User: What are the two sequences?

Model: The target is the condensin complex subunit 1 C-terminal domain-containing protein from Thermococcus paralvinellae: MIFPFLLVFSRTDVVIDRDGIRKDLKGWNFQDVIKIASQYEKGFRVLVELLDDYDSTVRKNALYVIQDLIKENLIDGKRLKLALEKIIKLADDPDESVSLRAIETLNLILEKVELDPESYEMVTNALMKIVKSGKARFERIRS

The starting design, a 63-residue minibinder, is: MSEDERRAFRLLRQLIRLLRPLARRDPKKYEEFKEAVREALKGGDPDLRRLFEEMVRRIEAEA

This is the structural model for those sequences.
Amino acid sequence: MIFPFLLVFSRTDVVIDRDGIRKDLKGWNFQDVIKIASQYEKGFRVLVELLDDYDSTVRKNALYVIQDLIKENLIDGKRLKLALEKIIKLADDPDESVSLRAIETLNLILEKVELDPESYEMVTNALMKIVKSGKARFERIRS
Amino acid sequence: MSEDERRAFRLLRQLIRLLRPLARRDPKKYEEFKEAVREALKGGDPDLRRLFEEMVRRIEAEA
Repeated sequence: MIFPFLLVFSRTDVVIDRDGIRKDLKGWNFQDVIKIASQYEKGFRVLVELLDDYDSTVRKNALYVIQDLIKENLIDGKRLKLALEKIIKLADDPDESVSLRAIETLNLILEKVELDPESYEMVTNALMKIVKSGKARFERIRS
Repeated sequence: MSEDERRAFRLLRQLIRLLRPLARRDPKKYEEFKEAVREALKGGDPDLRRLFEEMVRRIEAEA
């Protein structure tokens, strides 16, 4: 039997460097992040986790990478489903550049991504809530 | 321009972009969103309402 060490040793495992991805996002260096997130599901999952980062620049730039994946046709609706709830949450982010980018991302998803019916309803329902909550922003505010 | 006005224009721009894919793919939702935006703009700056209606005319002319 010559297989015991082959079962212990695998060359197909890829180690995803979360701190490296975060550093790249914070430093505005997106090319490696785009490649990792497009090529490996684990890389995309790290990107999705970084949507919850405490640093608004990291959250905003994670959304930018997701937008670029969509624009370059490097992600489909199945993979994107992993991020939908977090993207929707970010539309209410206290950082306005994050929240506006999240809304922009939802629009881009609706425009360019083939969604299953459940995901389509999630996105359109979230956008309807954004429309209805926008009334206060459109009305003149008196203090 | 106040910060509140800048926020309103940026949001309106995104809401107008929303309507374009819906007009082709889901006319029922398109009408629901169009009416919801009209309602949200009610009582606000008439220039925002005018801009929205012009963009709606353009979207519908493409159909």

User: Where does it sit?

Model: Its first two helices and Leu48 of the third meet a helical surface spanning target residues 96 to 142. Lower residue numbers, and all edits, belong to the binder. Every structure and effect described here is computed, not measured.

User: Leu41, in helix 2, rests against target Phe138. Does p.Leu41Tyr improve complementarity?

Model: No, predicted binding worsens. Tyrosine still meets Phe138 and binder Asp4 gains Ile141, but Leu12 loses Phe138. The larger ring may disturb the leucines gathered there.

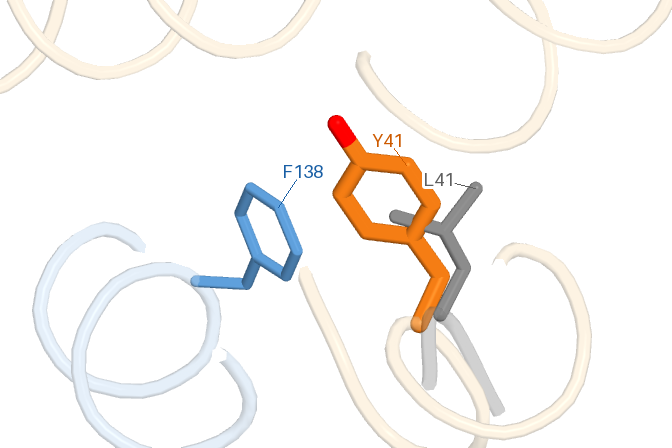
p.Leu41Tyr beside target Phe138, with the old side chain gray, the new one orange and target residues blue. The close-ups each come from a single predicted structure, whose polar contacts are dashed; some don't hold up in repeat predictions, and the text doesn't count them.

User: Leu11, in helix 1, lies against Arg137 and Phe138. How does p.Leu11Thr affect recognition?

Model: Predicted recognition suffers badly. Threonine only grazes Leu100, while Gln14 loses Ile103 and a hydrogen bond to Asn107, and Leu15 loses Phe138. A short, polar side chain probably leaves this space underfilled.

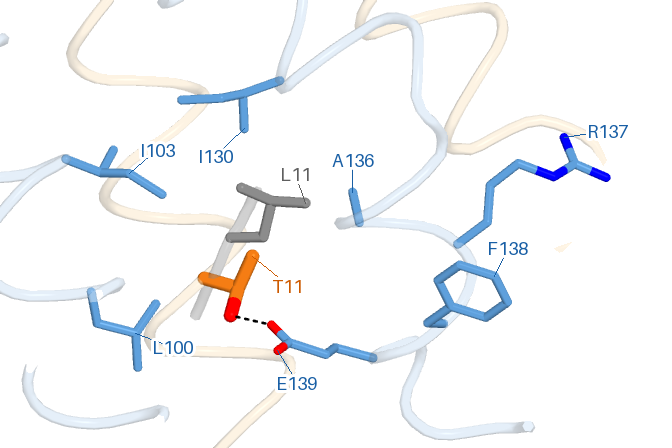
p.Leu11Thr among target Leu100, Ile103, Arg137 and Phe138.

User: Assess whether p.Leu11Gly, at that same contact with Arg137 and Phe138, damages binding.

Model: It does; modelled binding falls sharply. Glycine makes no steady contact, and the Arg7 salt bridge to Glu96 disappears, as do contacts from Ala8 and Gln14. Removing the side chain likely leaves a cavity and loosens the helix.

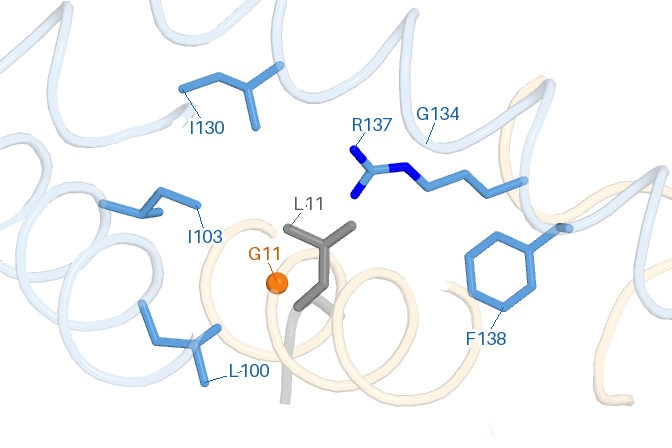
p.Leu11Gly near target Leu100, Ile103, Arg137 and Phe138.

User: Ala40, in helix 2, touches Lys135 and Phe138. Tell me if p.Ala40Gly compromises binding.

Model: Yes, predicted binding is compromised. Glycine only brushes those residues, Ala36 loses Met128, and Glu39 loses its salt bridge to Lys135. Alanine's methyl probably both fills a small gap and steadies the helix.

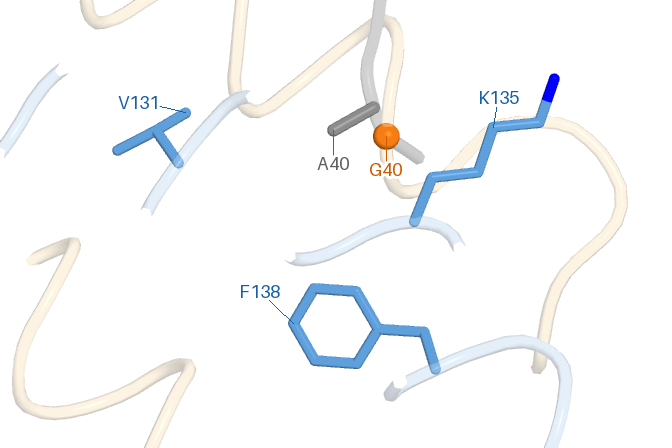
p.Ala40Gly beside target Val131, Lys135 and Phe138.

User: Asp45, in the loop before helix 3, just grazes Phe138. How does the p.Asp45Pro variant fare?

Model: It is predicted to fare better and becomes the incumbent. Proline settles against Ile141, Arg7 gains Leu100 and Ala8 gains Arg137, though Arg17 loses its salt bridge to Glu104. The nonpolar ring may suit Ile141 while stiffening the loop.

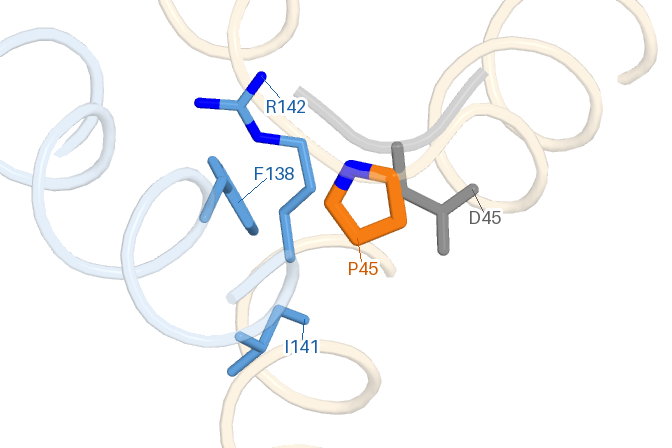
p.Asp45Pro near target Phe138, Ile141 and Arg142.

User: Pro45 now touches Ile141. Explain whether p.Pro45Leu gains or loses affinity.

Model: It loses much predicted affinity. Leucine also reaches Ile141, and Asp4 and Leu11 add contacts, but the gains at Arg7 and Ala8 vanish. This suggests that proline's shape or rigidity matters beyond being nonpolar.

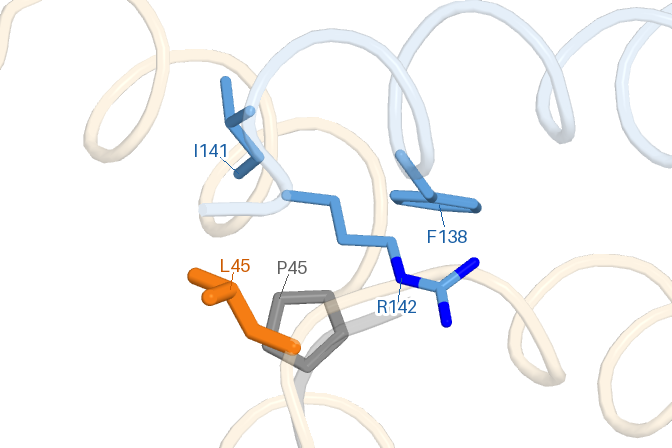
p.Pro45Leu near target Phe138, Ile141 and Arg142.

User: Asp4, early in helix 1, has only a faint contact with Ile141. Does p.Asp4Tyr improve complementarity?

Model: No, computed binding worsens greatly. Tyrosine lies against Ile141, but Glu5 loses that residue and Ala8 loses Arg137. The bulky ring may push its neighbours off the target.

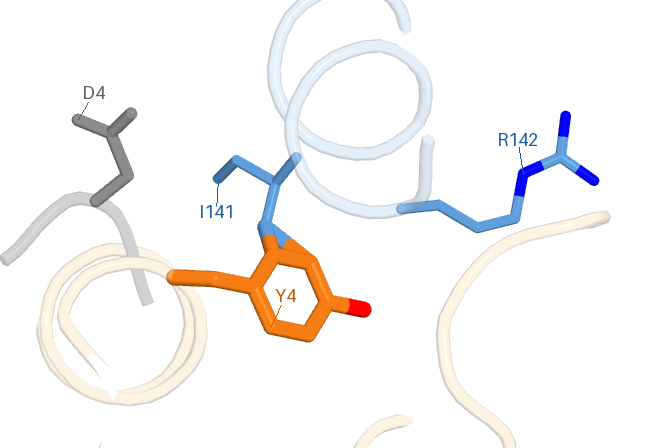
p.Asp4Tyr beside target Ile141 and Arg142.

User: Help me understand how p.Ala40Arg, where alanine meets Lys135 and Phe138, affects recognition.

Model: Recognition suffers heavily in the prediction. Arginine hydrogen-bonds to the backbone of Val131 and Ala136 and touches Val131, Gly134 and Phe138. However, Ala36 trades Met128 for Lys132, and Arg7 and Ala8 lose contacts. Accommodating so long a side chain probably shifts the binder, despite the new bonds.

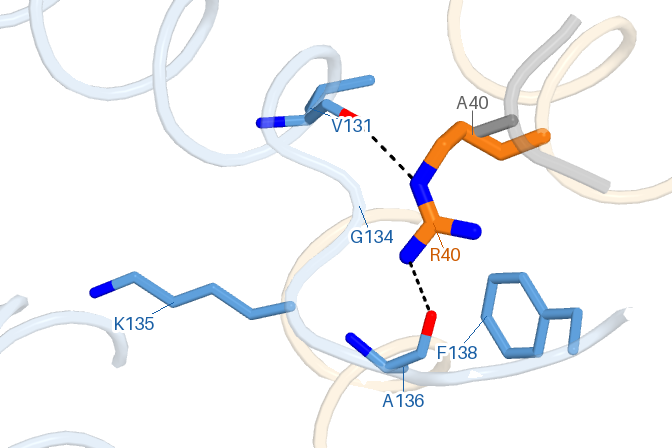
p.Ala40Arg among target Val131, Gly134, Lys135, Ala136 and Phe138.

User: Ala36, in helix 2, sits against Met128. Assess whether p.Ala36Met damages binding.

Model: It does; expected binding drops steeply. Methionine keeps Met128 and adds Lys132, but Phe33 loses Thr124, Leu22 loses Leu110 and Arg7 loses Leu100. The extra bulk may prop the helix away from the surface.

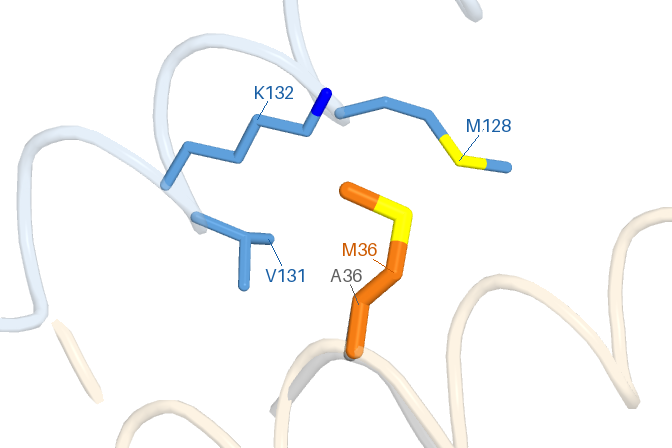
p.Ala36Met beside target Met128, Val131 and Lys132.

User: In the incumbent, Leu11 contacts Phe138. Tell me if p.Leu11Val compromises binding.

Model: Yes, predicted binding is severely compromised. Valine only skims Leu100, Arg137 and Phe138, Ala8 and Leu12 lose contacts, and Arg7 comes close to the like-charged Arg137. Since threonine and glycine also fall short, leucine's reach seems necessary as well as its nonpolar character.

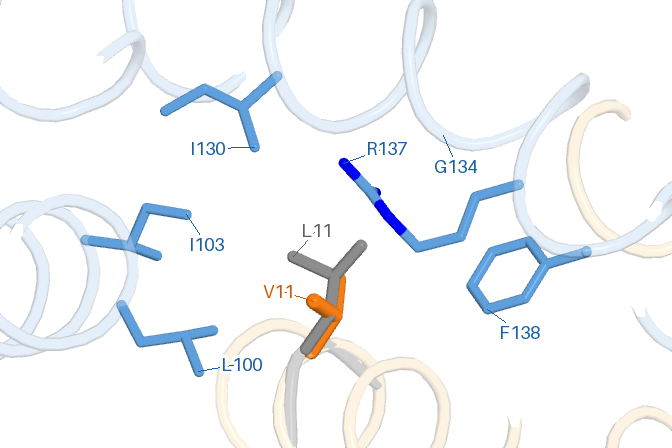
p.Leu11Val among target Leu100, Ile103, Arg137 and Phe138.

User: Leu48, in helix 3, also leans on Phe138. Briefly, how does the p.Leu48Arg variant compare with the incumbent?

Model: It is predicted to fare far worse. Arginine hardly meets Phe138, and Pro45 loses Ile141. A charged side chain likely fits poorly in this hydrophobic cluster.

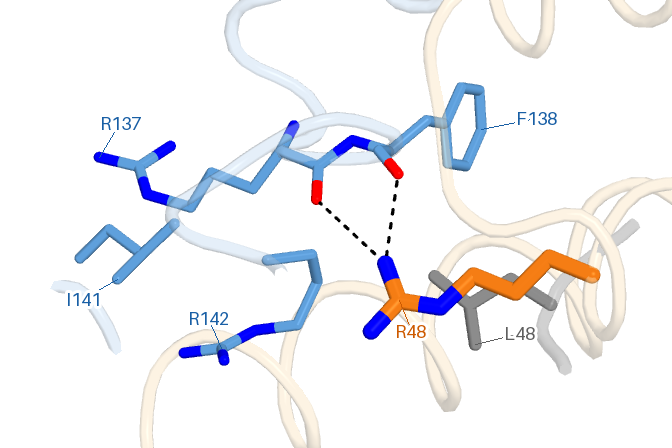
p.Leu48Arg near target Arg137, Phe138, Ile141 and Arg142.

User: Glu32, in helix 2, only brushes Met128. Does the p.Glu32Gln variant gain or lose affinity?

Model: Neither; predicted affinity is about conserved, and the incumbent stays. Glutamine is just as peripheral, though Arg7 loses Leu100. The charge here seems to matter little.

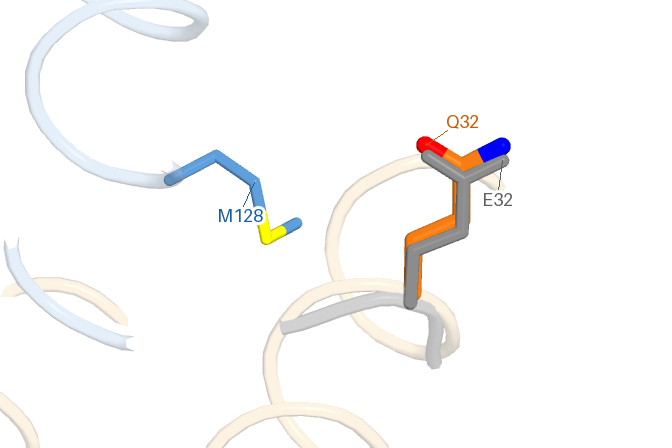
p.Glu32Gln beside target Met128.

User: Does p.Leu48Gln, replacing that leucine against Phe138, improve complementarity?

Model: No, modelled binding is much weaker. Glutamine only grazes Phe138 and Ile141, while Ala8 loses Arg137 and Leu22 loses Leu110. A neutral polar residue does poorly too, so the position appears to need a hydrophobic one.

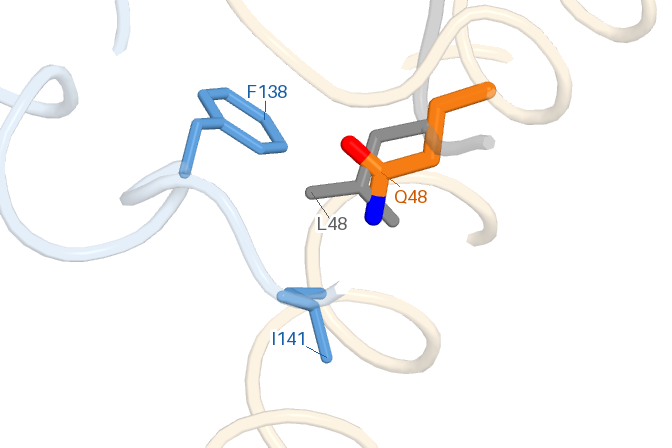
p.Leu48Gln near target Phe138 and Ile141.

User: Leu22, late in helix 1, touches Leu110. I wonder what p.Leu22Val does to recognition.

Model: Predicted recognition suffers. Valine makes only glancing contact with Leu110 and Tyr120, although Arg25 gains Tyr120. Being one carbon shorter, it probably cannot span the gap.

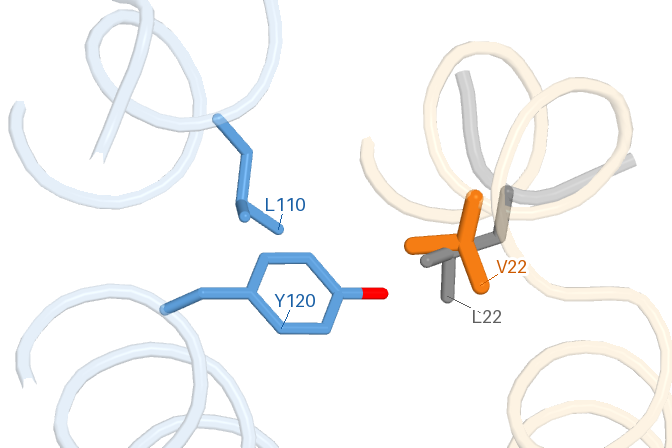
p.Leu22Val beside target Leu110 and Tyr120.

User: Glu39, in helix 2, forms a salt bridge with Lys135. Assess whether p.Glu39Leu damages binding.

Model: It doesn't; computed binding is stable, and the incumbent stays. Leucine gives up the bridge and scarcely contacts Lys135. The pair may contribute little because water competes for both charges.

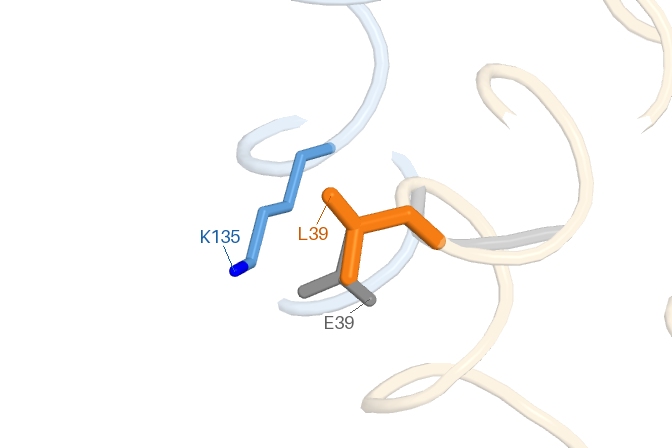
p.Glu39Leu beside target Lys135.

User: Leu15, in helix 1, meets Val131 and Phe138. Tell me if p.Leu15Phe compromises binding.

Model: It doesn't; it strengthens predicted binding, and this variant becomes the incumbent. Phenylalanine keeps both contacts and adds Ile130. Its ring likely fills hydrophobic space that leucine leaves empty.

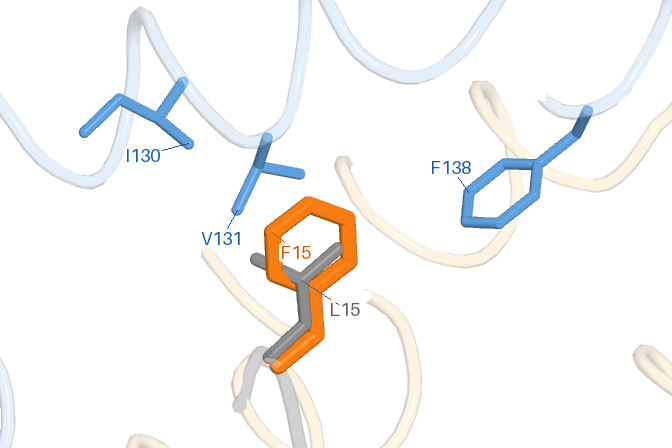
p.Leu15Phe among target Ile130, Val131 and Phe138.

User: Ala40 still touches Lys135 and Phe138. How does the p.Ala40Ser variant fare?

Model: About equally in the prediction, so the incumbent stays. Serine keeps both contacts. Taken with glycine and arginine, this suggests that the position needs a side chain, but a small one.

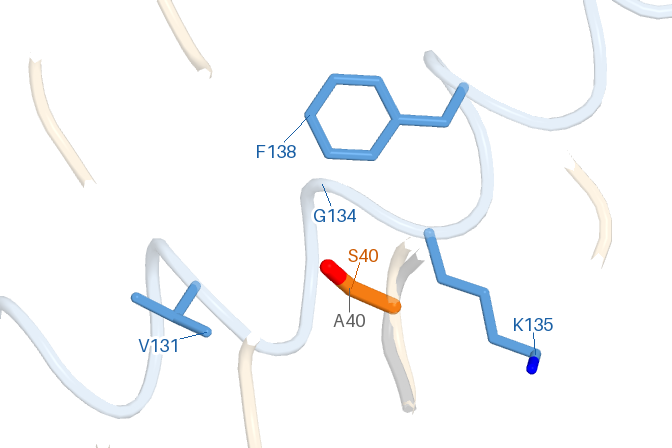
p.Ala40Ser beside target Val131, Gly134, Lys135 and Phe138.

User: Which design is best overall?

Model: The one carrying p.Leu15Phe + p.Asp45Pro, which has a confidently modelled interface and is predicted to bind far better than the start: MSEDERRAFRLLRQFIRLLRPLARRDPKKYEEFKEAVREALKGGPPDLRRLFEEMVRRIEAEA

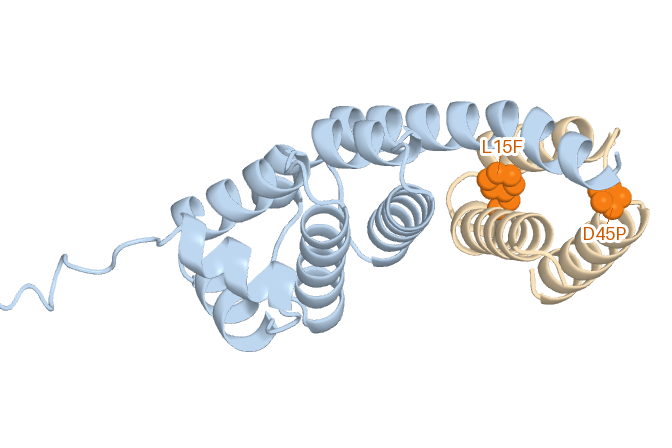
The final complex, with the target pale blue, the binder pale orange and side chains that differ from the start as orange spheres.

User: What does this target want from a binder?

Model: The predictions favor a close hydrophobic fit around target Phe138: leucine at binder positions 11, 41 and 48, and phenylalanine at 15 reaching Ile130 and Val131. They also favor proline at 45 against Ile141, leucine at 22 against Leu110, alanine at 36, and alanine or serine at 40. Phe33 and Gln14 make broad contacts but are untested, while the charges at 32 and 39 each look dispensable.

They disfavor shorter side chains at 11 and 22, polar or charged ones at 48, glycine at 40, leucine at 45, and added bulk at 4, 36, 40 or 41. A larger residue seems to help only where there is room for it, since new contacts elsewhere often come at the expense of existing ones.